# Interface mutations in a minibinder against Cas1

The binder covers a patch of strands, a neighboring helix and adjoining loops on the bacterial CRISPR-associated endonuclease Cas1. This surface mixes hydrophobic side chains, acidic groups and exposed backbone. The binder is a helical protein of 91 residues.

Target sequence: MQLIDPKKFGLSSRTIIGKLSQNHFVIIKDRKSRIIMKDGNQILEQINLLHDNKQNIVISLATNAPVCSKATAFLMERGIDILSLEKH

Starting binder sequence: NRQVKNLIKAAKEGDEYAVITLAKYYLFRPGKLTEEEREELIKVFEKNEEAAREIIKKHFGLSDEELKEILKDKEKMKEFVERVERELKSQ

Backbone model:
């Protein structure tokens, strides 16, 4: 997975973005703490900025953290899949 | 929704990931699943792709072999995606 400079897509330098393929990007959250609704809203803001700056991409959340049920449903309702980082 | 539009486009181009993600999104729309089935899909969404595929097969009436063929064959993928796209538009 190739890491992407977030500033090229209008995102803060603290945002970690991966490229899985030409049309598939991920917001990366590598942490132990649970992803809650506050995080879900932040992730959606980051996804919206990425869509504003690059057309024709699918964006997923990639994380090794547990994701609470509310945040999972929130992302699912918007077509945003959750991927595991545990594979490397 | 730009994400869903892009999912449909990628799925029509033969992206297996996009096809499965689109199917999950479709089933999560109101009225497709019971409340218990929605909670089950939420539990498996992030952690168990095989269980998510079982829910998809059940609701689309697909055998293991039929789903495998759809995901191997770009023409069959496209046909499946176009069916899902029409159902999403009609509500």
């Amino acid at each position: 997975m190739q890491l992407i400079d977030p500033k090229k897509f209008g995102l803060s330098s603290r945002t970690i973005i991966g490229k899985l393929s030409q049309n598939h990007f991920v917001i990366i959250k590598d942490r132990k703490s649970r992803i809650i609704m506050k995080d879900g809203n932040q992730i959606l803001e980051q996804i919206n900025l990425l869509h504003d700056n690059k057309q024709n991409i699918v964006i997923s959340l990639a994380t090794n953290a547990p994701v609470c049920s509310k945040a999972t449903a929130f992302l699912m309702e918007r077509g945003i899949d959750i991927l595991s980082l545990e594979k490397h | 929704n730009r994400q869903v539009k892009n999912l449909i486009k990628a799925a029509k181009e033969g992206d297996e990931y996009a096809v499965i993600t689109l199917a999950k999104y479709y089933l999560f729309r109101p009225g497709k699943l019971t409340e218990e089935e929605r909670e089950e899909l939420i539990k498996v969404f992030e952690k168990n792709e095989e269980a998510a595929r079982e829910i998809i097969k059940k609701h689309f009436g697909l055998s293991d072999e039929e789903l495998k063929e759809i995901l191997k064959d770009k023409e069959k993928m496209k046909e499946f995606v176009e069916r899902v796209e029409r159902e999403l538009k009609s509500q």

All structures and outcomes described here come from computation rather than measurement. Each round mutates the baseline, meaning the best design so far, and is judged against it.

## Round 1: Q3Y

Binder Q3, in helix 1, lies against target V58, I59, G79 and I80, and hydrogen-bonds to H51 and the backbone of I59 and G79. For Q3Y, the predicted outcome is a large loss of affinity. No reliable binding pose emerges, possibly because the bulky ring cannot reproduce the amide's hydrogen bonds.

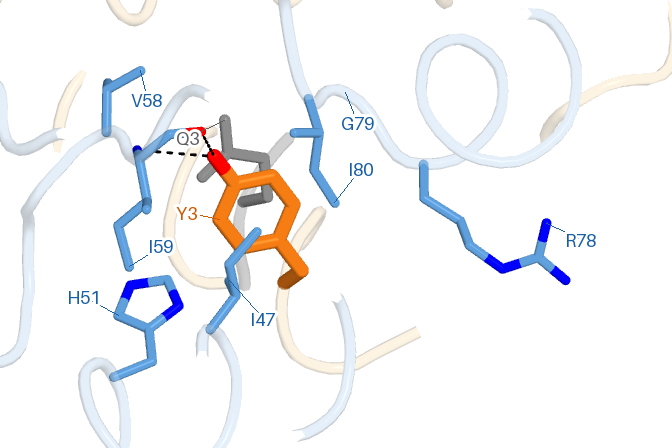
Q3Y is shown with the old side chain in gray, the new one in orange, and target residues including H51, I59 and G79 in blue. Dashes in these pictures mark polar contacts in a single prediction; the text follows the consensus of the predictions, so the two can differ.

## Round 2: Y25L/I42M

Binder Y25, in helix 2, rests on target E77, R78 and G79, while binder I42, in helix 3, meets target S69 and T72. The Y25L/I42M pair is predicted to compromise affinity. L25 no longer reaches target R78, and M42 adds target A73. Reduced coverage by leucine is a plausible cause, but the two mutations are not tested separately.

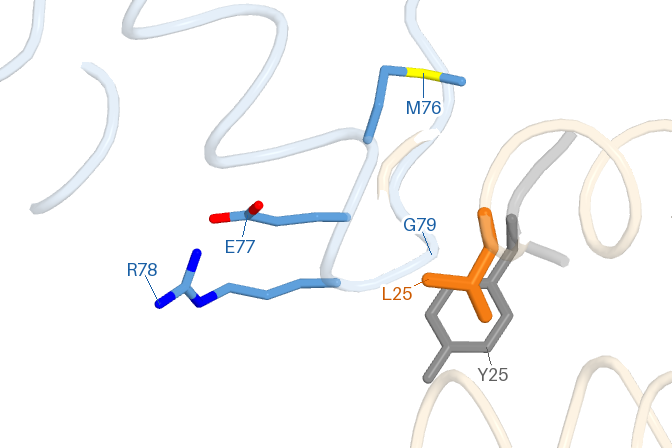
Y25L is shown beside target E77, R78 and G79.

## Round 3: Y17Q

Binder Y17, in helix 2, contacts target H24, D81 and L83 and hydrogen-bonds to S60 and D81. Modeling suggests that Y17Q greatly loosens binding. The variant cannot be placed with confidence, perhaps because glutamine lacks a broad ring to lay over the target's strands.

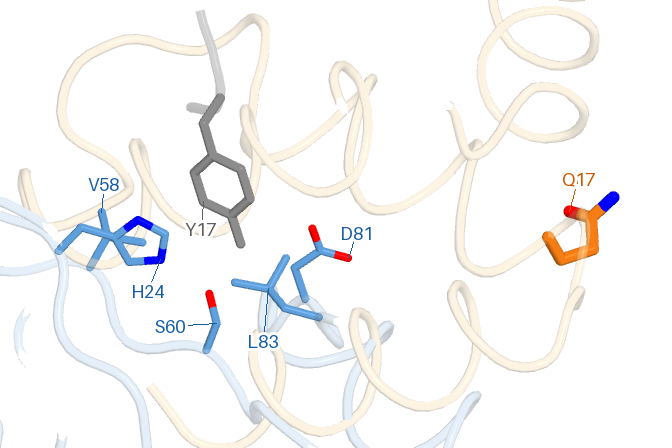
Y17Q is overlaid on the baseline pose near target H24, S60, D81 and L83.

## Round 4: Q3P

Proline replaces binder Q3, which links target H51 with the backbone of I59 and G79. The predicted result is a steep drop in affinity, with no dependable pose. Proline has no side-chain hydrogen-bonding groups, so it probably leaves these partners unsatisfied.

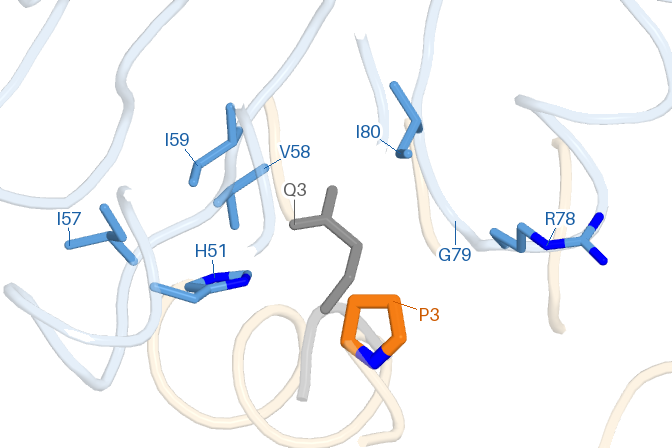
Q3P is shown among target H51, V58, I59 and G79.

## Round 5: Q3M/Y17I

These mutations replace binder Q3, at target H51, I59 and G79, and binder Y17, over target H24, D81 and L83. Together they are expected to compromise affinity severely. No trustworthy complex results. Methionine lacks the amide and isoleucine the aromatic ring, and either loss could be responsible.

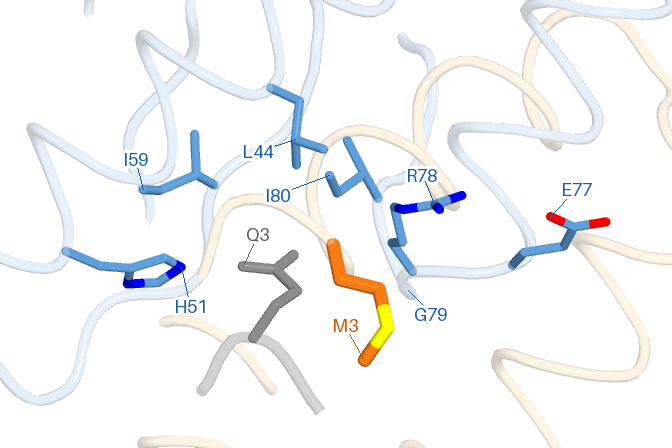
Q3M is overlaid on the baseline pose near target H51, I59 and G79.

## Round 6: L7E

Binder L7, in helix 1, sits against target V58 and G79. The model indicates that L7E sharply weakens binding, and the pose becomes uncertain. A likely reason is the cost of burying a carboxylate at a nonpolar contact.

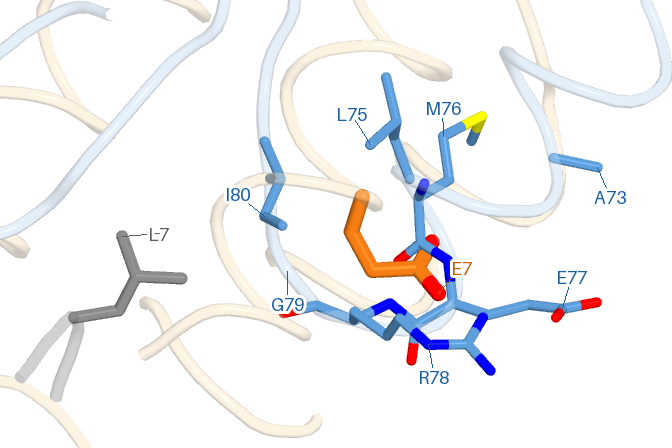
L7E is overlaid on the baseline pose, with target M76, R78 and G79 in view.

## Round 7: Y17L

Leucine replaces binder Y17, which spans target H24, S60, D81 and L83. The predicted outcome is a loss of affinity. L17 retains only target H24, and binder Q3 loses its hydrogen bond to target H51. The penalty is smaller than with glutamine, suggesting that leucine supplies part of the ring's hydrophobic packing.

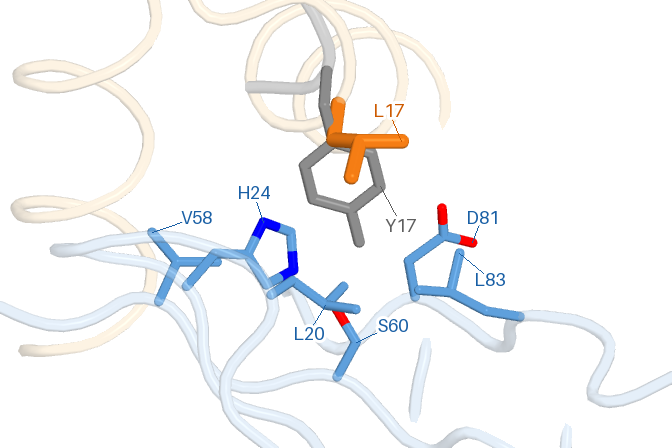
Y17L is shown with target H24, S60, D81 and L83.

## Round 8: R2V/L7M

In helix 1, binder R2 touches target H51 and forms a salt bridge with D52, while binder L7 meets target V58 and G79. The R2V/L7M pair is predicted to leave affinity about the same, and is not kept. V2 and M7 preserve the packing, though the salt bridge disappears. Binder Y17 also loses both hydrogen bonds as new contacts form with target L20 and S21, so the lost polar interactions may be dispensable or compensated.

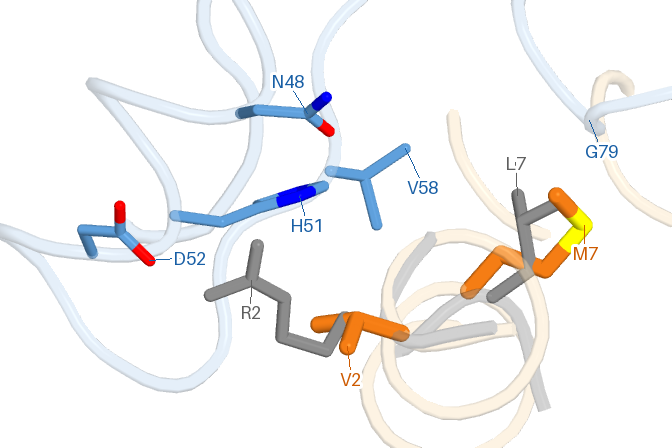
R2V and L7M are shown with target H51, D52, V58 and G79.

## Round 9: I42V

Binder I42 leans on S69 and T72 in the target helix. The modeled complex suggests that I42V leaves binding essentially unchanged. Valine reaches both residues, so the extra carbon of isoleucine appears to add little. The starting design remains the baseline.

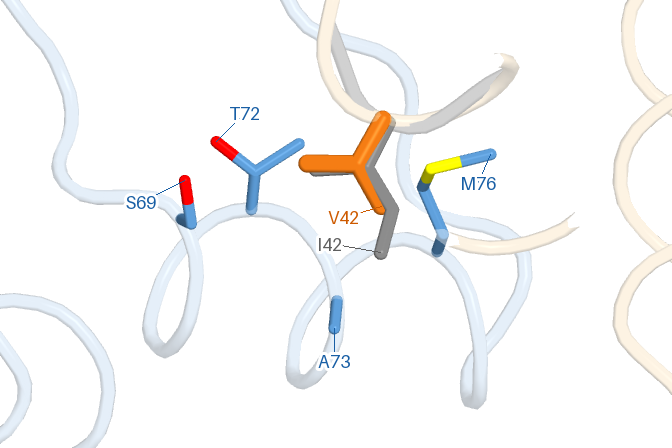
I42V is shown beside target S69 and T72.

## Round 10: F28K

Binder F28, in helix 2, covers target A73, M76 and E77. For F28K, the prediction is reduced affinity. Lysine only grazes target M76, and binder L41 loses its contact with that residue. This patch seems to reward nonpolar coverage more than a positive charge near target E77.

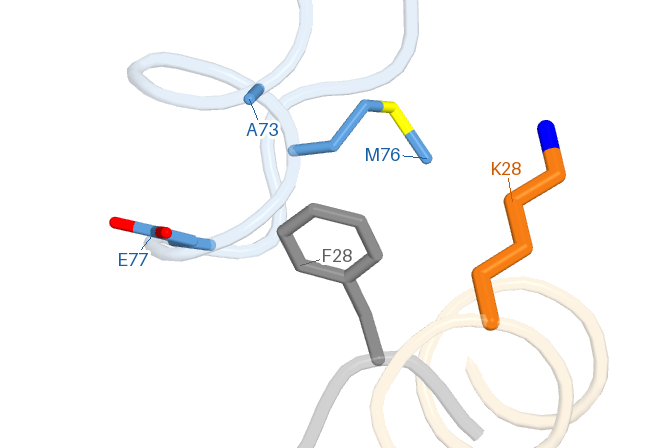
F28K is shown against target A73, M76 and E77.

## Round 11: V19A/F45A

Binder V19, in helix 2, makes no lasting target contact, whereas binder F45, in helix 3, touches target T72, M76, D81 and I82. The V19A/F45A pair boosts predicted affinity and becomes the baseline. A19 stays off the interface, A45 keeps only target M76, and binder K9 gains packing against target N56. These contacts do not explain the gain. Smaller side chains might let the helices settle better, but neither mutation can be credited alone.

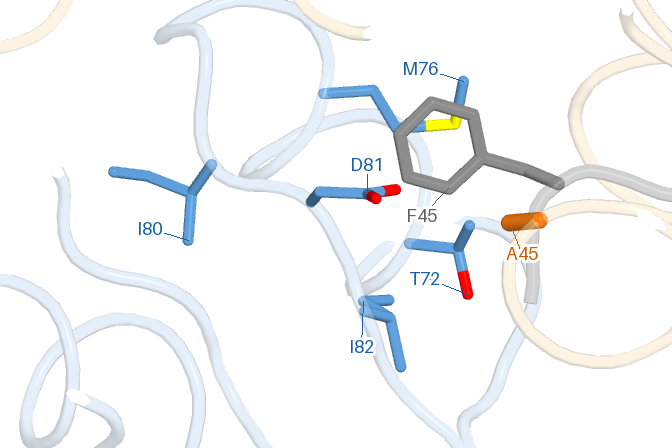
F45A is shown with target T72, M76, D81 and I82.

## Round 12: K9Q

Binder K9, in helix 1, lies against target N56 and hydrogen-bonds to it. Modeling suggests that K9Q makes little difference to binding, and the baseline stands. Q9 has no persistent target contact, which implies that the lysine's interaction contributes little.

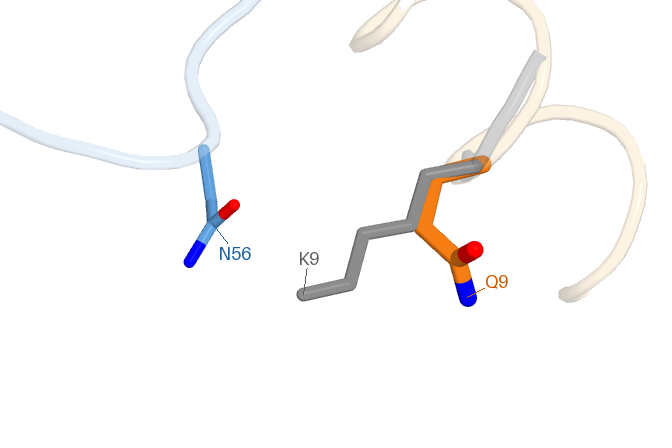
K9Q is shown near target N56.

## Round 13: E46D

Binder E46, in helix 3, contacts target I82. The predicted outcome of E46D is a gain of affinity, and the mutation is carried forward. D46 still touches target I82. Elsewhere, binder K24 gains target M76, while the losses include binder F28's contact with target A73 and binder Y17's hydrogen bond to target D81. The shorter acid may fit better beside the strand, although the contacts offer no clear explanation.

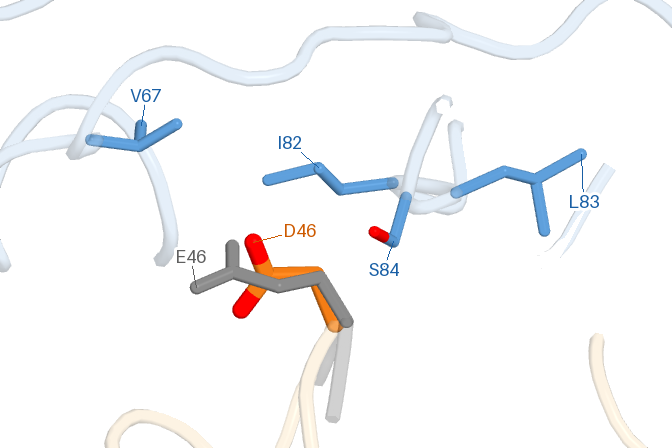
E46D is shown beside target I82, L83 and S84.

## Round 14: F28M

In this baseline, binder F28 touches target M76 and E77. The F28M mutation is computed to raise affinity and joins the baseline. M28 holds both contacts and recovers target A73, while binder L41 takes over from A45 in touching target M76. Methionine probably adapts to the helix better than a rigid ring while remaining nonpolar, unlike lysine.

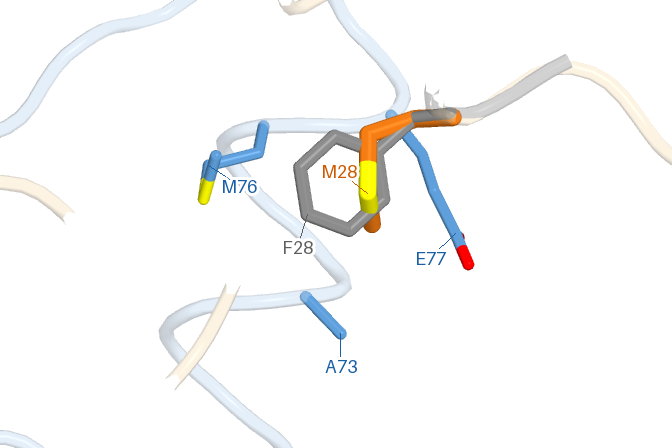
F28M is shown against target A73, M76 and E77.

## Round 15: Q3N/V4Q

Binder Q3 hydrogen-bonds to target H51, I59 and G79 and packs among these, V58 and I80. Its neighbor V4 merely brushes target R78. The modeled complex suggests that Q3N/V4Q greatly loosens binding. N3 keeps the hydrogen bonds but packs only against target H51, and Q4 makes no stable contact. Glutamine's length may therefore matter alongside its amide, though V4Q could share the blame.

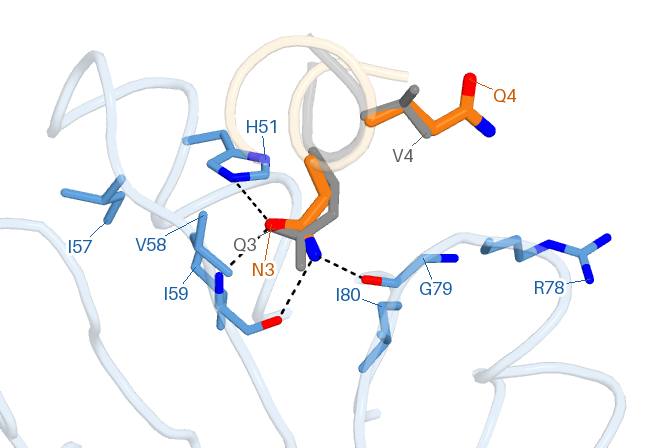
Q3N and V4Q are shown with target H51, I59, R78 and G79.

## Round 16: Y25Q

Binder Y25 lies across target E77, R78 and G79, at the end of the target helix. For Y25Q, the predicted outcome is lower affinity. Q25 touches target G79 and hydrogen-bonds to the E77 backbone, but it misses R78, and binder R29 loses its own bond to that backbone. As with leucine, the ring's broad coverage appears hard to replace.

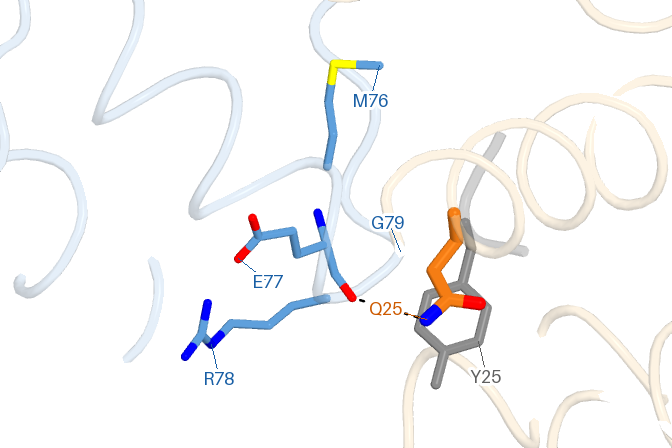
Y25Q is shown beside target E77, R78 and G79.

## Round 17: L41I/D46N

In helix 3, binder L41 contacts target M76 and binder D46 contacts target I82. The L41I/D46N pair is expected to leave affinity about level, and is not adopted. I41 scarcely reaches target M76, while N46 keeps target I82 and adds L83. A negative charge at binder position 46 may be unnecessary, although opposing effects could cancel.

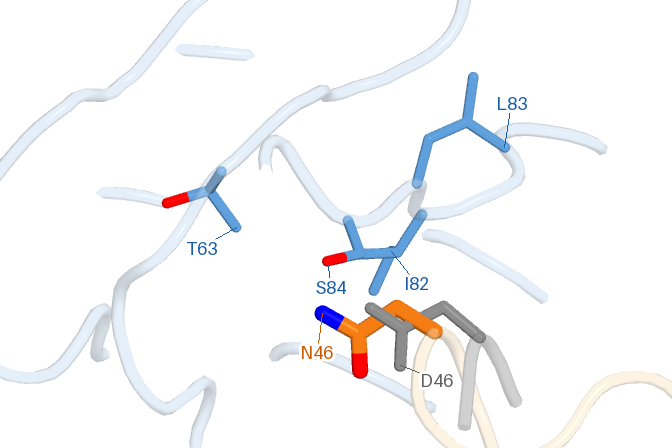
D46N is shown beside target I82, L83 and S84.

## Final design: V19A/F28M/F45A/E46D

The best design is the baseline from round 14. Its interface is modeled with confidence, and its predicted binding is far better than that of the starting design.

Final binder sequence: NRQVKNLIKAAKEGDEYAAITLAKYYLMRPGKLTEEEREELIKVADKNEEAAREIIKKHFGLSDEELKEILKDKEKMKEFVERVERELKSQ

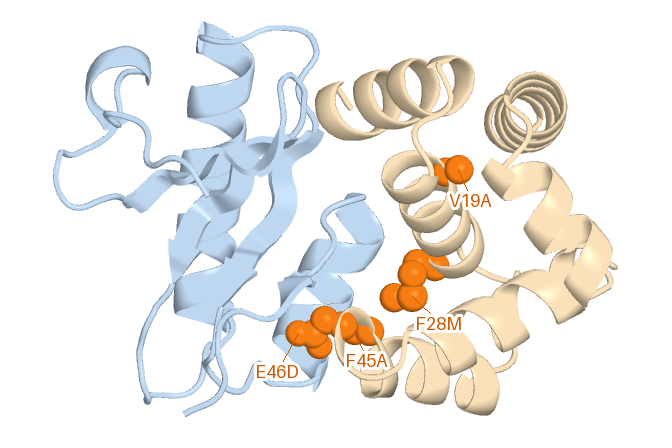
The final complex is shown with the target in pale blue, the binder in pale orange and the mutated side chains as orange spheres.

The predictions favor glutamine at binder position 3, where it combines close packing with hydrogen bonds to target H51 and the backbone of I59 and G79. They also favor tyrosine at binder position 17, over target H24 and L83, and at position 25, across target E77 to G79. Binder position 7 suits a nonpolar side chain such as leucine or methionine, and position 28 does best with methionine against target A73, M76 and E77.

In binder helix 3, the models prefer aspartate to glutamate at position 46 and favor alanine at 45, tested only alongside V19A. Binder positions 2, 9 and 41 appear tolerant, and 42 accepts valine. The changes to avoid, on these predictions, are replacing binder Q3, removing the ring at 17 or 25, and placing an acid at 7 or a lysine at 28.